The target is a bacterial STAS domain-containing protein, possibly a single domain of a longer chain. The site is a largely helical surface that combines nonpolar side chains with acidic and basic ones, bordered by loops. The binder is a nanobody of 116 residues, numbered sequentially rather than by an antibody scheme. All structures here are computed, so every effect on binding is a prediction, not a measurement.

Target sequence: MPKVEVRISGAPEKEKIQSKLAFSAIVKGDVIIQSRLESDATLNDHLVWLWGMLKNERRFLKTLQAEGARISCHCTTSKREIHLLPNAAEMIHLLGIELIIETKSSS

Starting nanobody: QVQLQESGGGLVQAGGSLRLSCAASGNTLSGFFVGWYRQAPGKEREFVAGILYGTTLYADSVKGRFTISRDNAKNTVYLQMNSLKPEDTAVYYCAANHFHNFGDYWGQGTQVTVSS

Here is the predicted structure of the unmutated complex.
């Protein structure tokens, strides 16, 4: 049951980012774009969703990174296996952001 | 391969409603992310609404006024637009993507014009 979100940290003018990415929220100083899929969604489903939201914003994201922002797709999961299909990996590549996977034991 | 065709655009007075359709052919949209996007003159294309399975998400500017839905039997995704404002004037596009297929599939767009 992965929880997946894109985090934009260290960017100036967070309200301007939120206005541009009007599906985002400011949480503890970061701009957060959450995938809100149901608990049985895979990492690949989440990435397809996030790609749909962000694919037209790639140039904007690159501009933020050039200005010093750190942008990552953060996945937290209790699963021991994580399957990343080639097209989903390509989506991360085309967005130009880091994929961080944090696995947690369910024991 | 999927081909998408938008329809339902037109001229409408502020406060009015329109329903856009995104009909797919060549393959089922089942399991695809489908999004509506819009581009107003002189502006970049922006996300409006998305649906994957039964989950939906909306841009803040349209939340509460627009509803996206999917009819898998008709292989069609809809955007119901209520309480339209002049600021909603744009060409509306639907696009679909899936993790098993390369590339995005885009429609040609349908014009929505909201007058005072």
């Amino acid at each position: 049951m992965p929880k997946v979100e894109v985090r934009i940290s260290g960017a100036p003018e967070k309200e301007k980012i939120q206005s541009k990415l009007a599906f985002s929220a400011i949480v503890k100083g970061d701009v957060i774009i959450q995938s809100r899929l149901e608990s049985d969604a895979t990492l690949n489903d989440h990435l397809v969703w996030l790609w749909g939201m962000l694919k037209n914003e790639r140039r904007f994201l690159k501009t933020l990174q050039a200005e010093g922002a750190r942008i990552s797709c953060h996945c937290t999961t209790s699963k021991r296996e994580i399957h990343l299909l080639p097209n989903a990996a390509e989506m991360i590549h085309l967005l130009g952001i880091e994929l961080i996977i944090e696995t947690k034991s369910s024991s | 391969q999927v081909q998408l065709q938008e329809s339902g655009g037109g001229l409408v007075q502020a406060g009015g409603s329109l329903r856009l359709s995104c009909a797919a052919s060549g393959n089922t949209l089942s399991g695809f992310f489908v999004g509506w996007y819009r581009q107003a003159p002189g502006k970049e294309r922006e996300f409006v609404a998305g649906i994957l399975y039964g989950t939906t998400l909306y841009a803040d500017s349209v939340k509460g006024r627009f509803t996206i839905s999917r009819d898998n039997a008709k292989n069609t995704v809809y955007l119901q637009m209520n309480s339209l404002k002049p600021e909603d004037t744009a060409v509306y596009y639907c696009a679909a993507n899936h993790f098993h297929n390369f590339g995005d599939y885009w429609g040609q767009g349908t014009q929505v014009t909201v007058s005072s």

The nanobody meets target V48, W49, W51 and their neighbors with its three CDR loops and its framework. Each variant is built on the best design so far, called the template, and every replacement is in the nanobody.

The first variant combines H100R and D104S in CDR3. H100 only grazes target L85 and N87, while D104 hydrogen-bonds to target W51 and forms a salt bridge with target K55. Predicted affinity is far lower, and no reliable pose emerges. Serine cannot keep the salt bridge, a plausible cause, though the arginine may contribute.

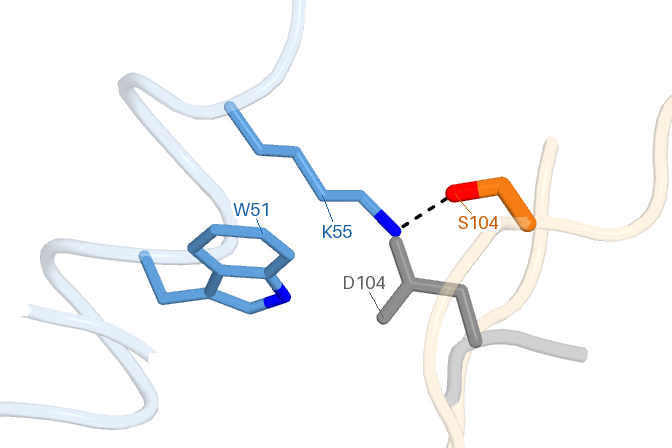
D104S beside target W51 and K55, with the old side chain gray, the new one orange and target residues blue. Only one of the repeated predictions is pictured each time, with dashes for its possible hydrogen bonds; the discussion ignores those that don't recur across predictions.

D104S is next paired with N97L. In CDR3, N97 hydrogen-bonds to the backbone of target V48 and rests against target W51. Again predicted affinity is much lower, with no dependable placement. Leucine's side chain cannot hydrogen-bond, so this pair probably removes polar anchors on both sides of target W51.

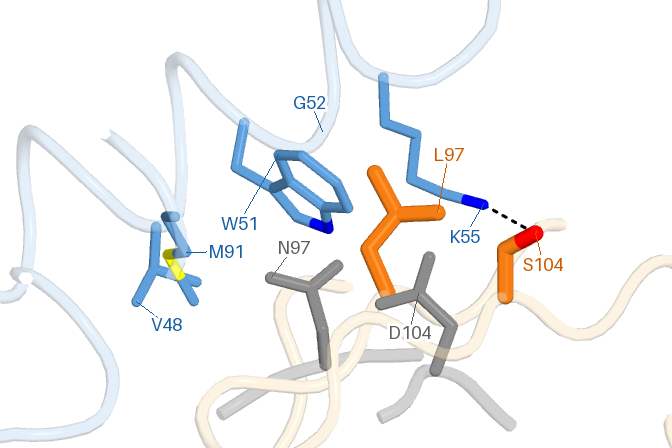
N97L and D104S with target V48, W51, G52, K55 and M91.

T55W enlarges a CDR2 residue that lies against target L37 and W49. The variant has lower predicted affinity. Tryptophan keeps those contacts and reaches target E38, A41 and D45, but nanobody L52 loses target L37 and nanobody Y53 loses target D45. The large ring seems to gain its contacts at its neighbors' expense.

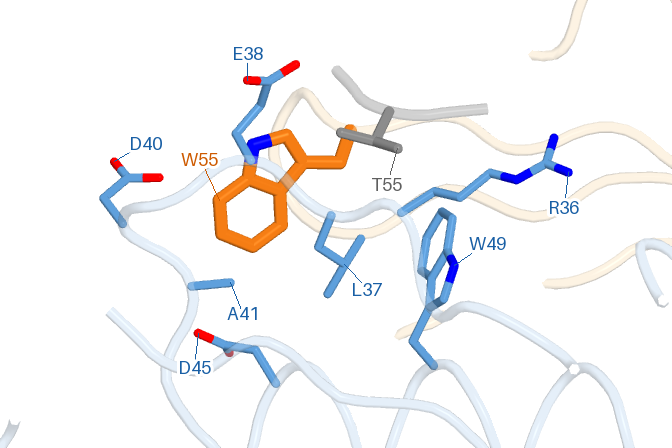
T55W with target L37, E38, A41, D45 and W49.

Y53D and T55S both alter CDR2, where Y53 hydrogen-bonds to target D45 and T55 touches target L37 and W49. Predicted affinity is far lower, and the binding mode becomes uncertain. An aspartate facing target D45 would likely be repelled, and serine lacks threonine's methyl group for packing.

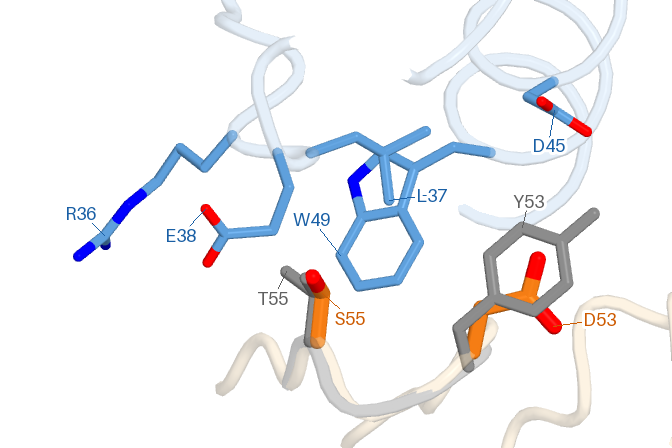
Y53D and T55S, overlaid on the template's pose, near target L37, D45 and W49.

D104N, made alone, swaps the acid that engages target W51 and K55 for a neutral amide of similar shape. The result is a much lower predicted affinity. Asparagine hydrogen-bonds to target K55, but the salt bridge and the contact with target W51 are gone, and nanobody F33 slips off target V48. The negative charge appears to matter here.

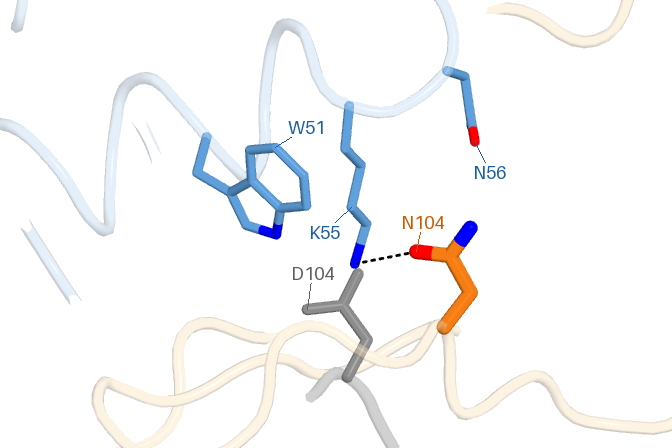
D104N with target W51, K55 and N56.

Another variant carries F33M in CDR1 and G103T in CDR3. F33 covers target V48, W49 and G52, whereas G103 makes no lasting contact. Predicted affinity is far lower, and the complex cannot be modeled with confidence. Threonine may restrict a loop shape that glycine allows, but its effect cannot be separated from the methionine's.

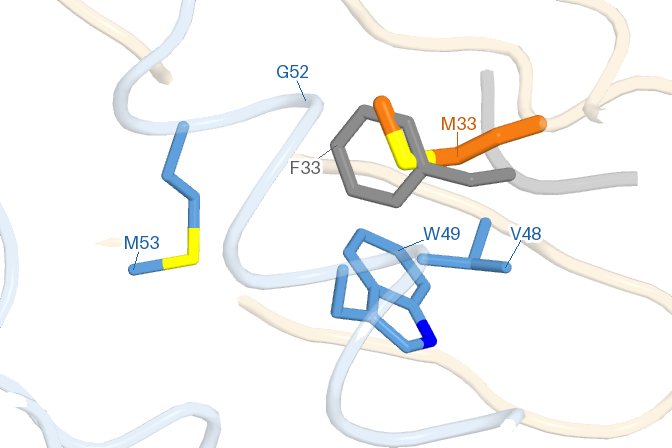
F33M with target V48, W49, G52 and M53.

F102H changes a CDR3 residue that only brushes target N87. Predicted affinity is essentially unchanged, and the template is kept. Histidine adds a hydrogen bond to target E90, which may be worth little at an edge where water competes for it.

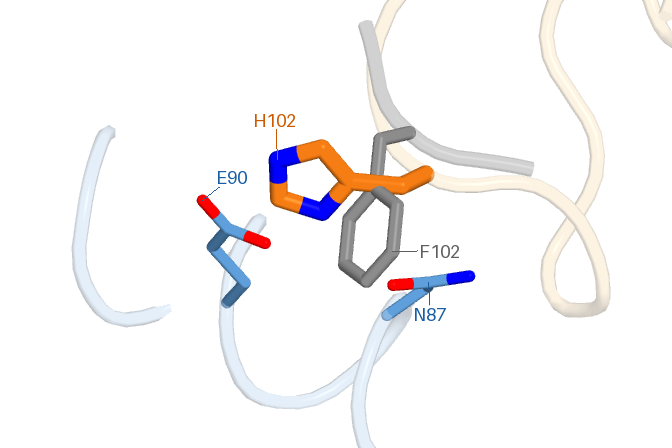
F102H with target N87 and E90.

L52K comes together with F102I. In CDR2, L52 nestles against target L37 and W49, while F102 has only its light contact with target N87. This pair is far lower in predicted affinity and finds no convincing pose. Burying lysine's charge against nonpolar residues would be costly, although the isoleucine could share the blame.

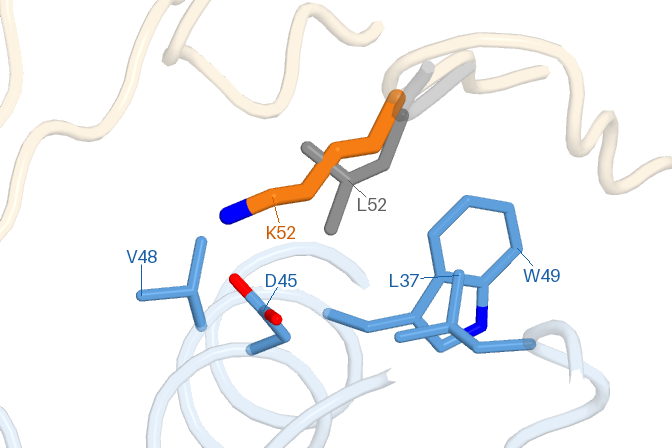
L52K, overlaid on the template's pose, with target L37, D45, V48 and W49.

L57Y and D104E each lengthen a side chain. L57 of CDR2 sits on target W49 and M53, and D104 holds target W51 and K55. Predicted affinity comes out much lower, without a trustworthy pose. Tyrosine may crowd its site, or glutamate may carry the charge too far to pair well.

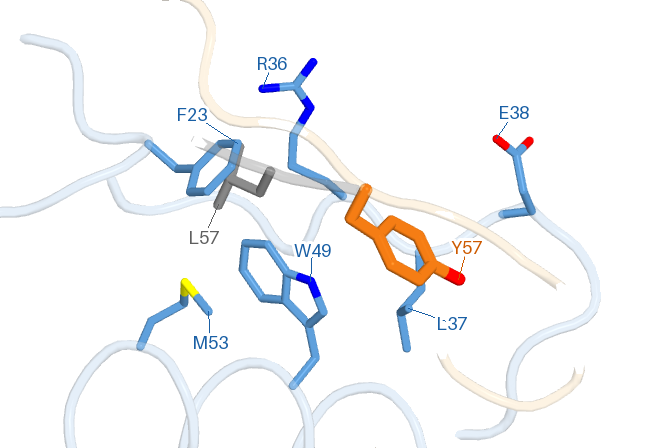
L57Y with target F23, L37, W49 and M53.

F33Q and Y53R replace two aromatic residues, F33 over target V48, W49 and G52, and Y53 against target D45. Predicted affinity is higher, and this variant becomes the template. Glutamine still lies on target V48 and W49, while arginine forms salt bridges with target D40 and D45. Nanobody N97 loses its bond to the backbone of target V48. Matching the acidic patch is the likely gain, though neither replacement is tested alone.

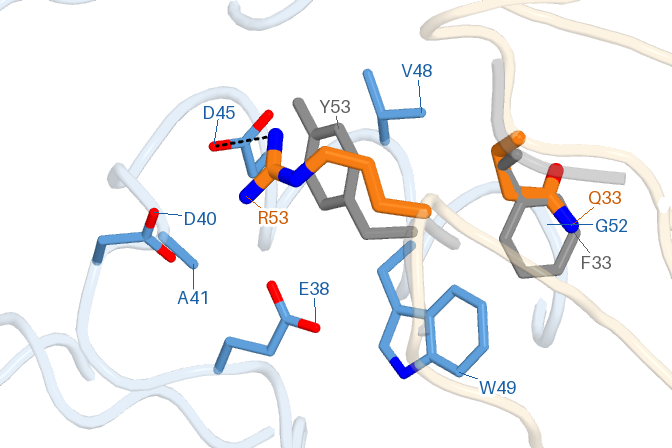
F33Q and Y53R with target D40, D45, V48, W49 and G52.

On this template, I51P in CDR2 is combined with F99V in CDR3. I51 hardly reaches target W49, while F99 spreads over target N44, D45, V48 and L85 and bonds through its backbone to target N87. Predicted affinity is far lower, and no clear pose is found. Proline may disrupt the strand leading into CDR2, and valine's share is unknown.

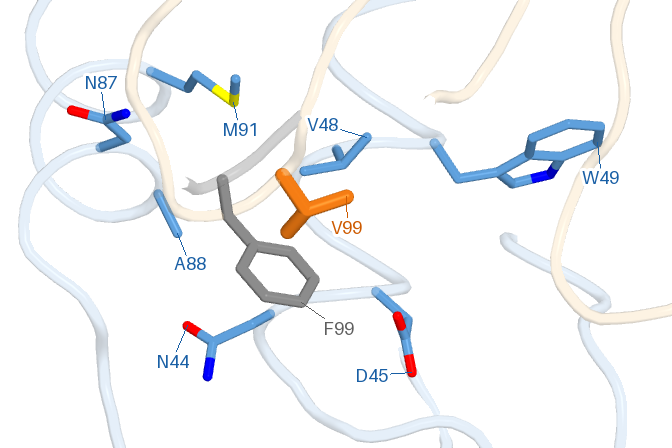
F99V, overlaid on the template's pose, with target N44, D45, V48 and N87.

R53N and F99L alter the arginine paired with target D40 and D45 and the ring lying across target V48 and L85. The pair gives lower predicted affinity. Leucine retains much of the packing and adds target A88, but asparagine makes no stable contact, and nanobody N101 loses its backbone bond to target N87. The missing salt bridges are the likeliest cause.

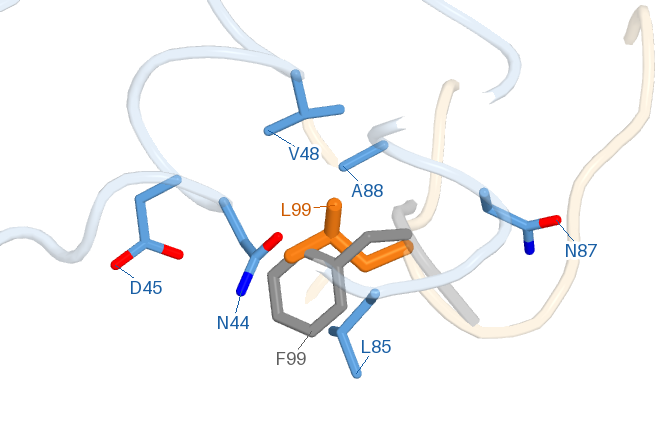
F99L with target N44, D45, V48, L85, N87 and A88.

N97W and D104W put two tryptophans into CDR3. N97 now rests on target W51 and M91, and D104 still engages target W51 and K55. Predicted affinity is much lower, with the nanobody's position left unresolved. The rings probably overfill the space around target W51, and neither can form a salt bridge.

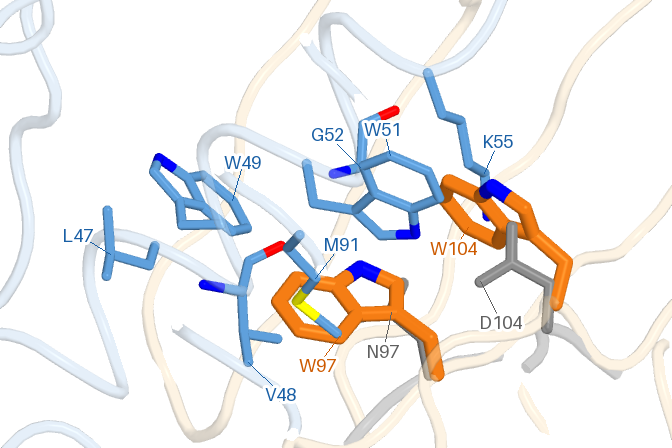
N97W and D104W, overlaid on the template's pose, with target V48, W51, K55 and M91.

I51Y and G54P change CDR2 residues that merely skim target W49 and E38, respectively. For this variant predicted affinity is far lower, and no credible pose results. Such faint contacts do not explain the loss, which may instead reflect a distorted loop.

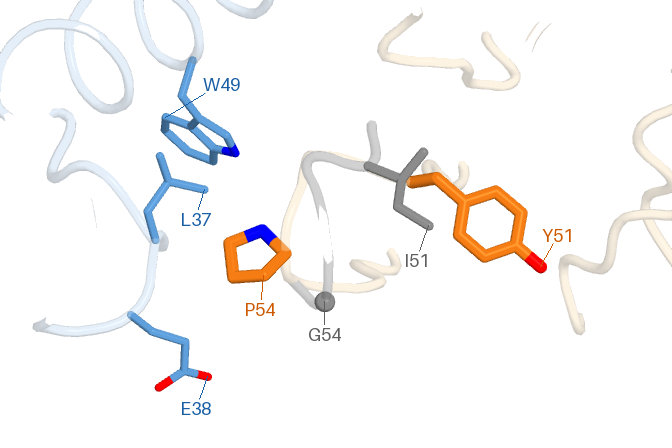
I51Y and G54P with target L37, E38 and W49.

R53K and G54N are neighbors in CDR2, where R53 bridges target D40 and D45 and G54 lies near target E38. Predicted affinity is lower. Asparagine settles against target E38, but lysine pairs only with target D45, and nanobody E44 loses its salt bridge to target K20. Arginine's broad charged group may be better at spanning both acids.

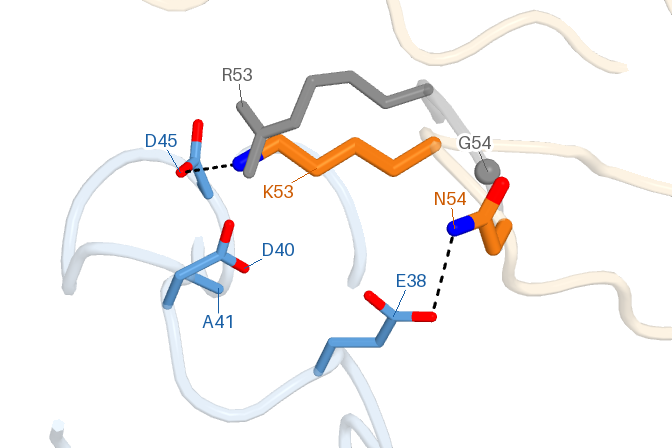
R53K and G54N with target E38, D40, A41 and D45.

The next variant carries L52F and F99P. L52 contacts target L37, D45 and W49, and F99 covers target N44, D45, V48 and L85. With higher predicted affinity, it takes over as the template. Phenylalanine keeps leucine's partners, while proline retains only target V48. Nearby, nanobody H98 gains a backbone hydrogen bond to target N87 and nanobody H100 meets target L85. The ring may fill its site better, or proline may steady CDR3 in a useful shape.

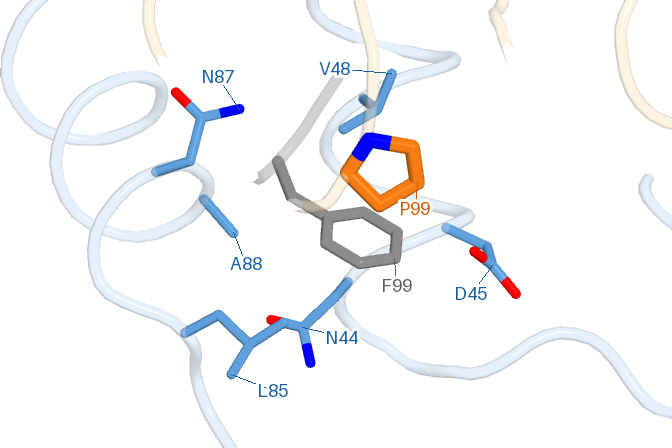
F99P with target N44, D45, V48, L85 and N87.

F32Y adds a hydroxyl to a CDR1 residue with no persistent target contact. Predicted affinity is higher, so the replacement joins the template. Tyrosine also stays clear of the target, but nanobody F52 now reaches target V48, and nanobody D60 forms a backbone hydrogen bond with target A22. The hydrogen bond to target W51 passes from nanobody D104 to N97. The effect seems indirect, and the contacts do not reveal its cause.

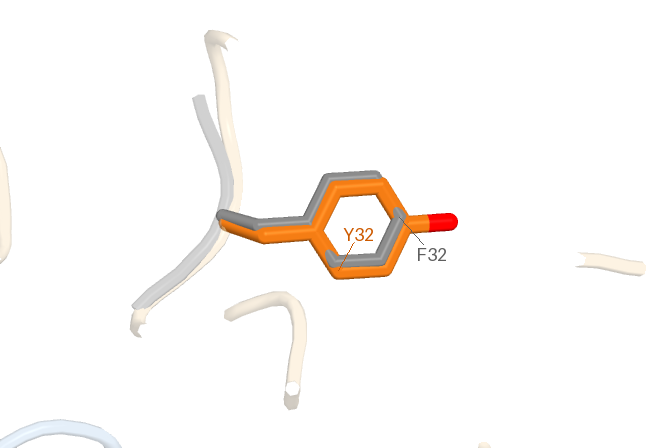
F32Y, with no target residue close enough to be drawn.

T55S is then combined with N97Y. T55 touches target L37 and W49, and N97 now hydrogen-bonds to target W51 and K55. Predicted affinity is far lower. Serine loses target W49, while tyrosine presses against target V48, W51 and K55 without asparagine's hydrogen bonds. Framework residues Y37 and R45 also lose packing around target K55 and N56. The bulky ring may lever the nanobody away, though serine could contribute.

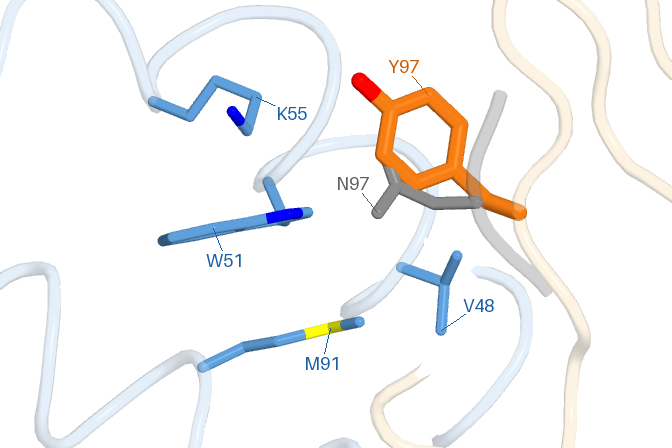
N97Y with target V48, W51, K55 and M91.

F102E changes a ring that, in this template, lies against target P86, N87 and E90. Predicted affinity is much lower. Glutamate keeps only a faint contact with target N87, and nanobody D60 loses its backbone bond to target A22. Lost packing and repulsion from target E90 are likely reasons, consistent with the earlier tolerance of histidine, a ring with no negative charge.

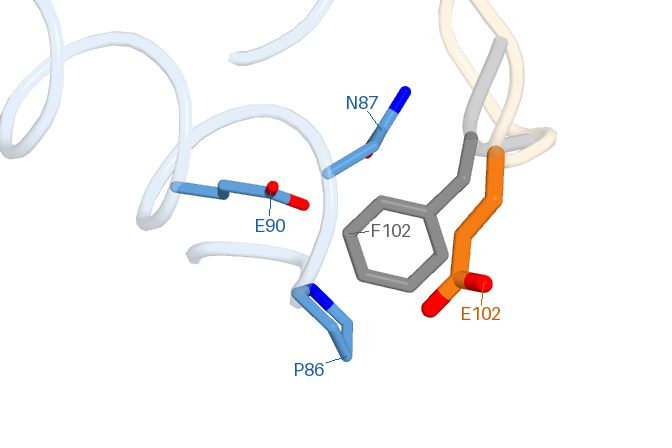
F102E with target P86, N87 and E90.

The best design carries F32Y, F33Q, L52F, Y53R and F99P. Its predicted affinity is far higher than that of the starting nanobody, and its interface is modeled with confidence.

Final nanobody: QVQLQESGGGLVQAGGSLRLSCAASGNTLSGYQVGWYRQAPGKEREFVAGIFRGTTLYADSVKGRFTISRDNAKNTVYLQMNSLKPEDTAVYYCAANHPHNFGDYWGQGTQVTVSS

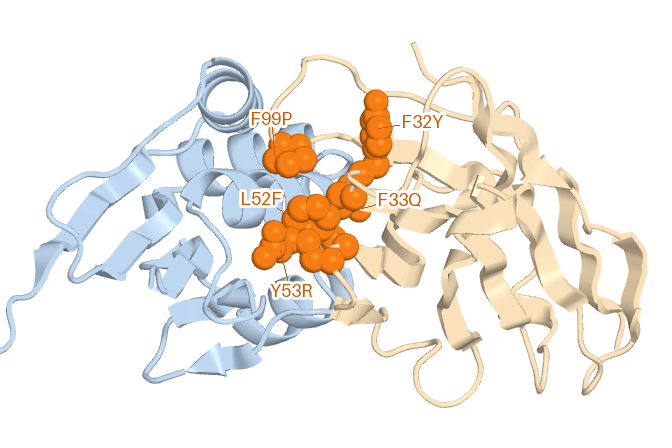
The final complex, with the target pale blue, the nanobody pale orange and side chains that differ from the start as orange spheres.

For this target, the predictions favor a nonpolar center flanked by complementary charges. Target L37, V48, W49 and M53 are covered by nanobody F52, T55, L57 and Q33, with framework F47 against target F23 and M53. On one side, arginine at nanobody position 53 suits target D40 and D45. On the other, aspartate at position 104 pairs with target K55, supported by framework Y37 and W106, and a small polar N97 bonds to target W51 and K55. The models also favor tyrosine at nanobody position 32 and an uncharged ring at 102, and they accommodate proline at 99 alongside F52.

The clearest things to avoid, each tested alone, are neutralizing nanobody D104, placing an acid at position 102 beside target E90, and putting tryptophan at position 55. Paired replacements suggest, less firmly, avoiding bulk at nanobody position 97, a charge at 52, an acid at 53 and proline at 51 or 54.